A phenylalanine on a loop, flanked by valine and proline, marks this site on the bacterial transcription antitermination protein NusG. The binder is a nanobody. Structures and binding effects here may be plausible, but all are computed, not measured.

Target: MEKSWYVVHTYSGYENKVKTNLEKRVETMGMTDKIFRILVPMEEETEVKNGQKKTAMKKVFPGYVLAEMVMTDDSWYVVRNTPGVTGFVGSTAPIKTDSAAS

Starting nanobody: EVQLVESGGGLVQPGGSLRLSCAASDYSISNMLVGWYRQAPGKGREFVAAIPTTGATEYADSVKGRFTISRDNSKNTVYLQMNSLRAEDTAVYYCAALPLSDVVAVYWGQGTQVTVSS

Numbering is sequential along each chain. Mutations are always in the binder, and each mutant is built on and compared with the reference, the best design so far.

Does predicted binding rise after A56→T and P99→K? Yes, it rises. In CDR2, T56 keeps alanine's packing on target H9 and backbone hydrogen bond to target Y64. CDR3 position 99 has no steady contact either way, and binder V103 leaves target W5 and L66, so the contacts do not explain the gain. Both mutations enter the reference.

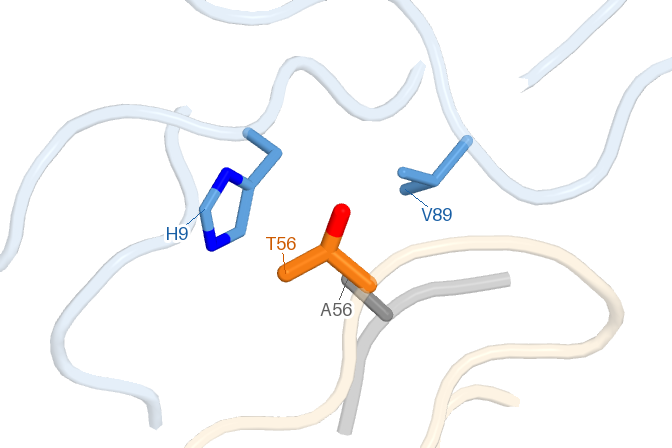
A56→T near target H9 and V89, with the old side chain gray, the new one orange and target residues blue. Here and below, any dashes link polar atoms that lie close in one sampled model; the text counts only contacts that most of the models share.

Is the mutant with L33→I, P52→A and V106→I predicted to bind worse than the reference? Yes, it is worse. I33 in CDR1 keeps target F61 and Y64 and adds V7, A52 retains target Y64 and V89, and I106 settles onto target V60. However, binder T54 loses its backbone-to-backbone hydrogen bond with target G90, perhaps because CDR2 is looser without its proline.

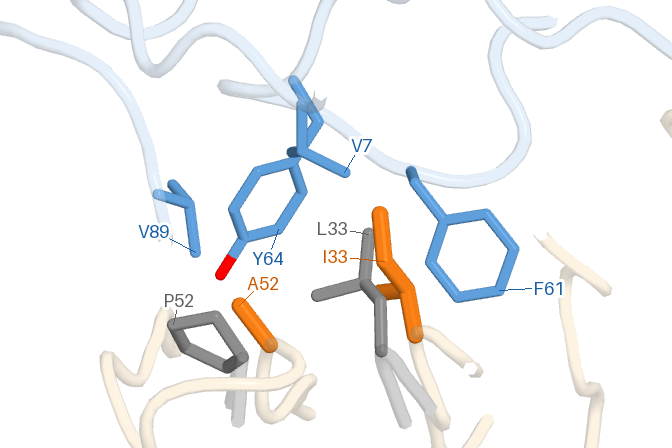
L33→I and P52→A with target V7, F61, Y64 and V89.

What is the predicted binding consequence of A50→V, G55→W and T56→Y? Greatly reduced binding, with no reliable pose. In the reference, these small CDR2 residues lie by target F61, V89 and H9, respectively. Enlarging all three may crowd the interface.

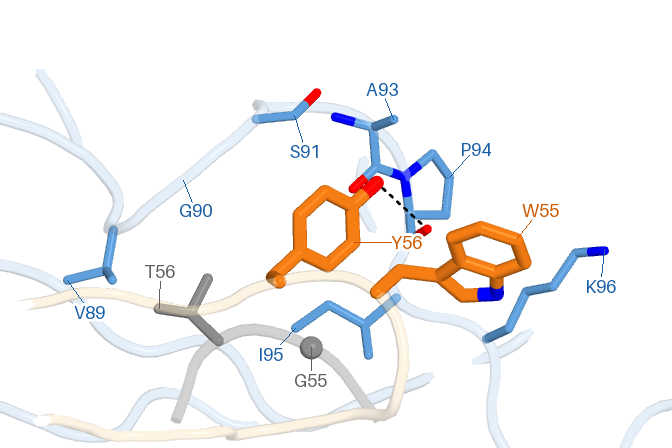
T56→Y and G55→W near target V89, G90 and S91.

Are P52→I, T57→W and L98→M predicted to strengthen or weaken binding? To weaken it sharply, leaving the placement uncertain. Binder P52 had rested on target Y64 and V89, T57 had grazed target H9 and Y64, and L98 had covered target F61 and L66. The replacements can all pack hydrophobically, so shape may be the problem.

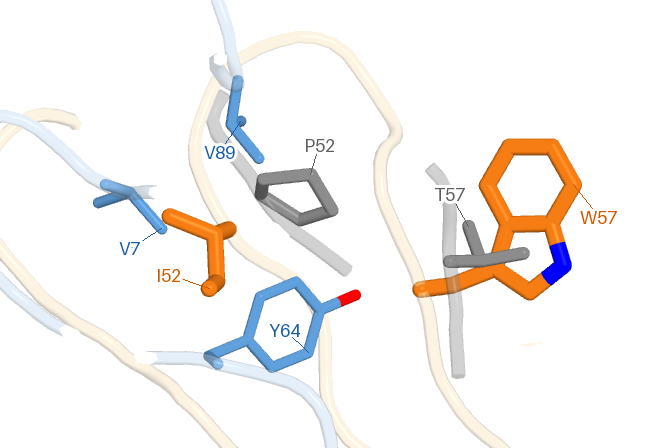
P52→I and T57→W with target V7, Y64 and V89.

Do L33→F and T53→Y improve modelled recognition of the target? No, it worsens greatly, and no dependable complex emerges. Binder L33 had fitted against target F61 and Y64, while T53 only brushed target G90 and S91. Either new ring may be too bulky.

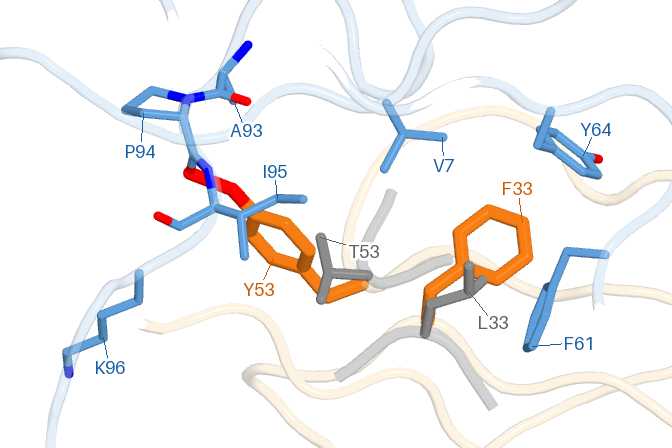
L33→F and T53→Y near target F61, Y64, P94 and I95.

Is a colleague right that T54→E with T56→N should bind more poorly than the reference? Yes, the prediction agrees. N56 preserves threonine's contacts, but E54 merely packs on target G90, where T54 had hydrogen-bonded to the backbone. That loss may outweigh a new salt bridge from binder K99 to target D98 and a backbone hydrogen bond from binder S101 to target W5.

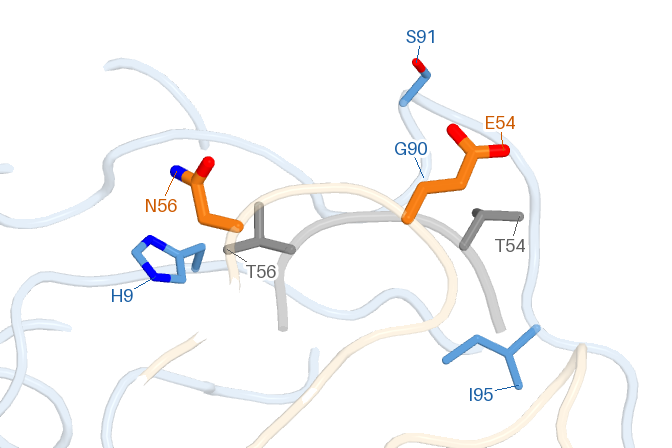
T56→N and T54→E with target H9, G90, S91 and I95.

Does computed binding rise after L33→E and A97→L? No, it falls steeply, without a trustworthy pose. Glutamate would put a charge against target F61 and Y64, where leucine offered a nonpolar surface. Binder A97 only skimmed target F61, and there may be no room for leucine.

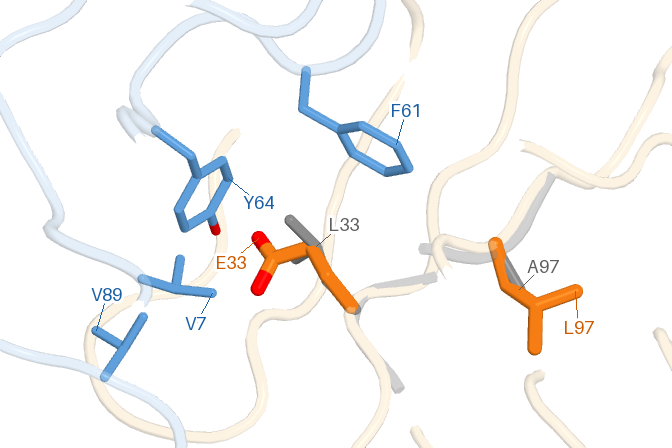
L33→E and A97→L laid onto the earlier pose, with target V7, F61, Y64 and V89.

Is the mutant with V103→P and V106→I expected to bind worse than the reference? No, it binds better. CDR3 position 103 goes from no steady contact to packing on target W5, L39 and L66, a hydrophobic strand surface that plausibly suits proline's rigid ring. I106 packs on target V60, which valine only grazed. Both are carried forward, though their shares of the gain are unknown.

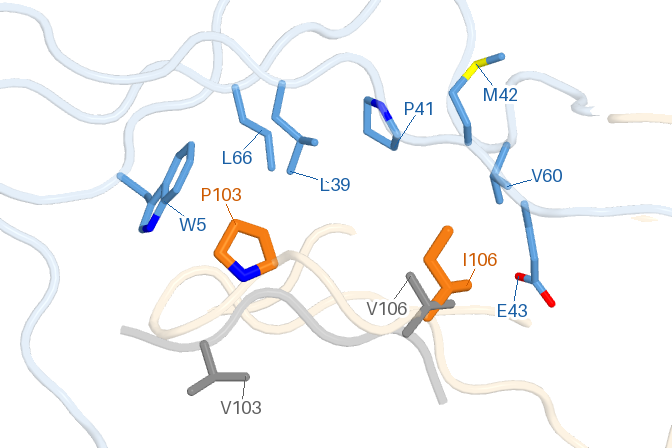
V106→I and V103→P with target W5, L39, V60 and L66.

How do E58→N and I106→V affect predicted binding? They reduce it. N58 keeps hydrogen bonds to target H9 and Y64 and adds one to the target P62 backbone, but stops packing on H9 and G63. V106 still meets target V60, yet binder L98, P103 and W108 lose target L66, L39 and V60, respectively. Shorter side chains seem to leave a looser interface.

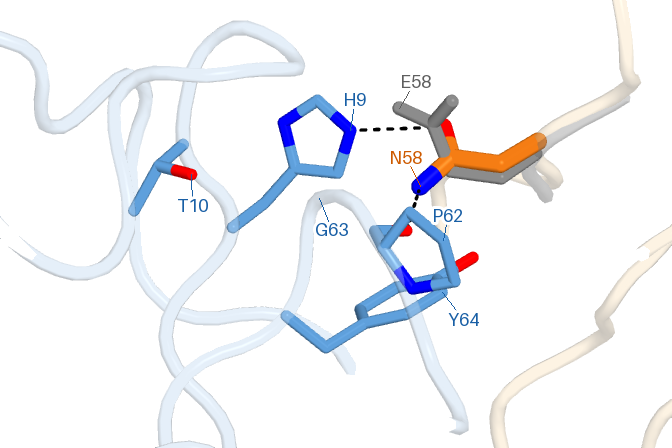
E58→N with target H9, P62, G63 and Y64.

Should D26→V and L33→E strengthen or weaken binding? They are predicted to weaken it greatly, with no settled pose. Binder D26 had no steady contact, so suspicion falls again on exchanging leucine for a charge beside target F61 and Y64.

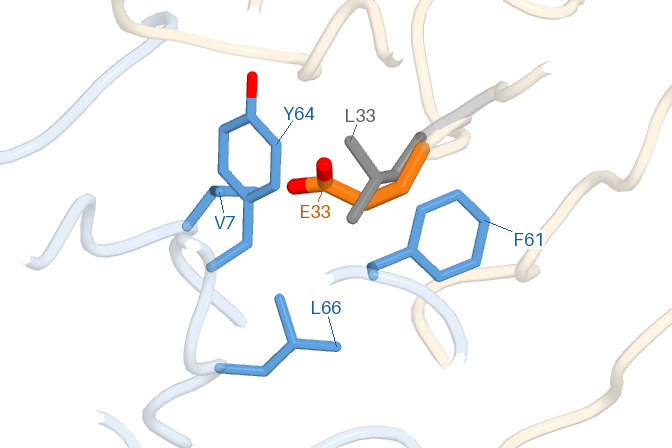
L33→E laid onto the earlier pose, with target V7, F61, Y64 and L66.

Do T56→A, E58→D and I106→V confer better predicted recognition? No, it becomes far worse. Positions 56 and 58 lose their hydrogen bonds and packing around target H9 and Y64, keeping only glancing contact, while V106 stays on target V60. Binder A50 and T54 lose backbone bonds to target Y64 and G90, and L98 leaves target L66. Alanine made the position 56 contacts in the starting design, so aspartate's shorter reach is a likelier cause.

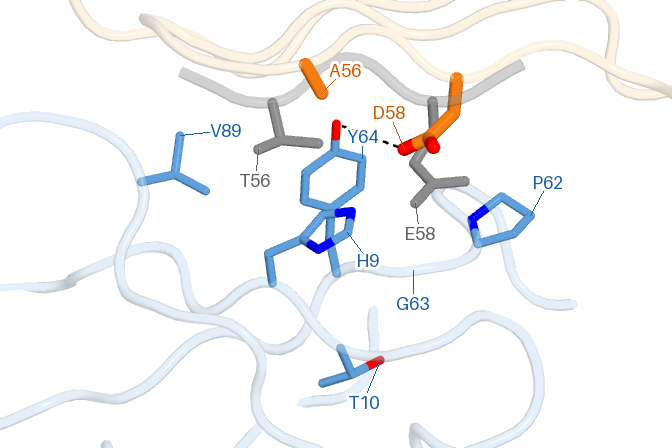
E58→D and T56→A with target H9, P62, G63 and Y64.

Is it true, as a colleague thinks, that S28→P, G35→R and A105→P give poorer binding? No, it is predicted to be stronger. Where glycine hardly reached target F61, R35 packs on F61 and P62 and hydrogen-bonds to the target V60 backbone, using both its long stem and its polar tip. Positions 28 and 105 have no steady contact before or after, though prolines may stiffen their loops.

The pose also shifts. Binder L100, P103 and V104 gain target V89, V7 and W5, respectively, while binder F47 leaves target P62 and A50 leaves target F61 and Y64. The three mutations join the reference, with none tested alone.

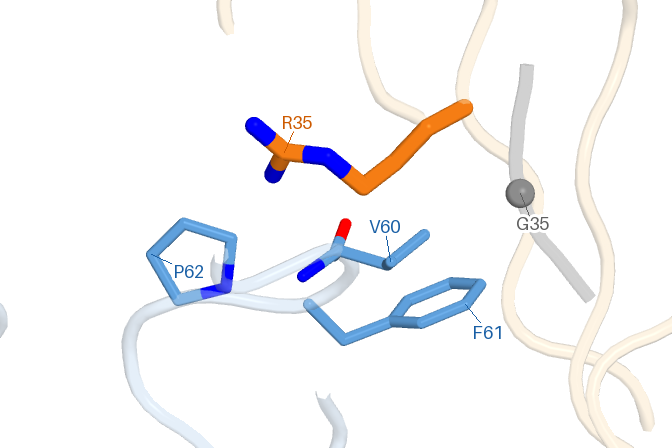
G35→R with target V60, F61 and P62.

Does predicted binding rise after L33→V, D102→S and I106→V? No, it drops sharply, and the pose is unresolved. Binder D102 had no steady contact, but L33 lay on target F61 and Y64, and I106 spanned target P41, E43, V60 and F61. The smaller valines may leave gaps around F61.

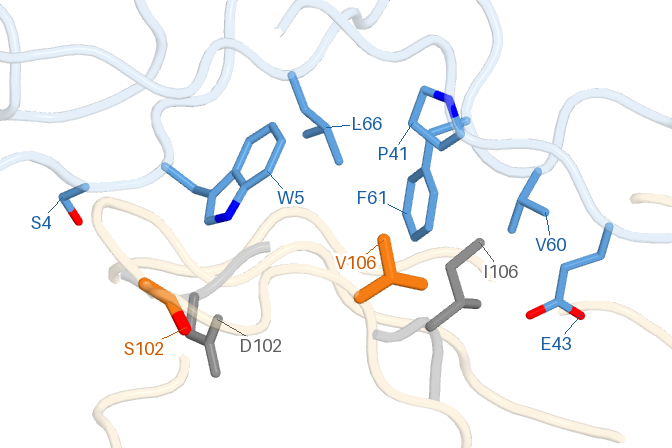
I106→V and D102→S near target W5, P41, E43, V60 and F61.

Is the mutant with A97→V, L98→I and S101→A computed to bind worse than the reference? Yes, far worse, with no convincing placement. Binder L98 had packed on target P41 and F61, with A97 just reaching F61 and S101 lacking steady contact. Branching close to the backbone at 97 and 98 may distort that fit.

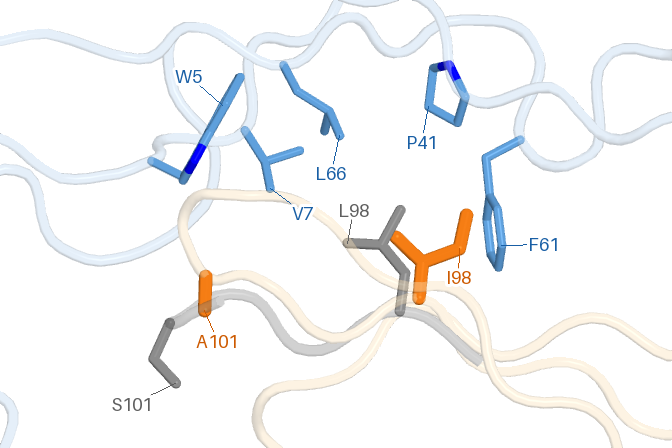
L98→I and S101→A laid onto the earlier pose, with target W5, V7, P41, F61 and L66.

What do P52→I and P103→D mean for modelled binding? It is much reduced, and no pose is reliable. Binder P52 by now only brushes target Y64, whereas P103 sits on target W5, V7 and L66, a nonpolar patch unlikely to welcome aspartate.

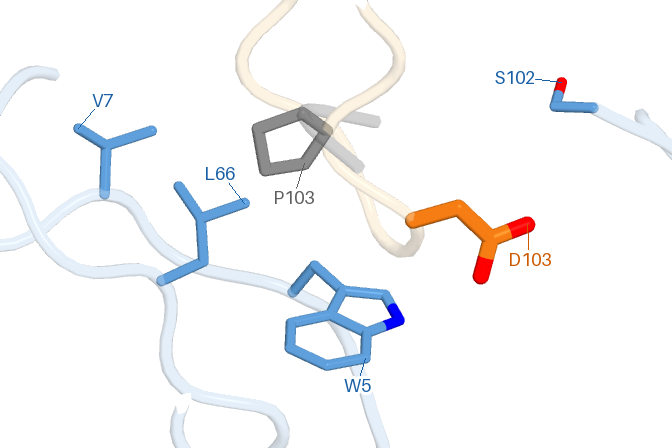
P103→D laid onto the earlier pose, with target W5, V7 and L66.

Are R35→T and P103→L predicted to strengthen or weaken binding? To weaken it greatly, leaving the complex undefined. Threonine probably cannot match arginine's reach to target V60, F61 and P62. Leucine keeps position 103 hydrophobic for target W5, V7 and L66, but gives up proline's shape and stiffness.

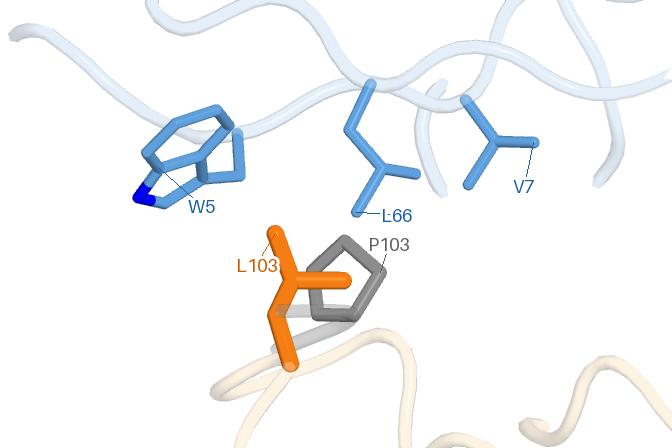
P103→L with target W5, V7 and L66.

The best design carries S28→P, G35→R, A56→T, P99→K, V103→P, A105→P and V106→I. It is predicted to bind far better than the start, with a confidently modelled interface.

Final nanobody: EVQLVESGGGLVQPGGSLRLSCAASDYPISNMLVRWYRQAPGKGREFVAAIPTTGTTEYADSVKGRFTISRDNSKNTVYLQMNSLRAEDTAVYYCAALKLSDPVPIYWGQGTQVTVSS

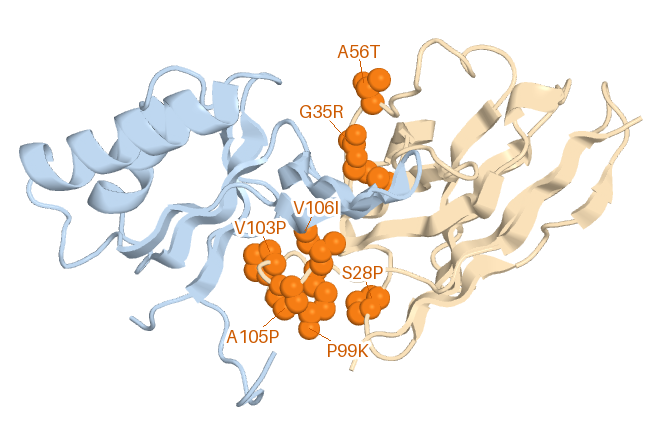
The final complex, with the target pale blue, the binder pale orange and side chains that differ from the start as orange spheres.

The predictions favor surrounding target F61 with closely fitting aliphatic side chains: binder L33, A96, L98 and I106, plus the stem of R35. Binder R35 and Y37 supply hydrogen bonds to the target V60 backbone. The target's hydrophobic patch of W5, V7, L39, L66 and V89 suits nonpolar CDR3 residues L100, P103 and V104. At the acidic edge, binder R45 forms a salt bridge with target E45, and W108 hydrogen-bonds to target E43.

Because mutations came in groups, the cautions are inferences. The predictions discourage negative charge at binder positions 33 and 103, resizing L33, shortening R35, E58 or I106, replacing P52, and adding bulk in CDR2 or at position 97.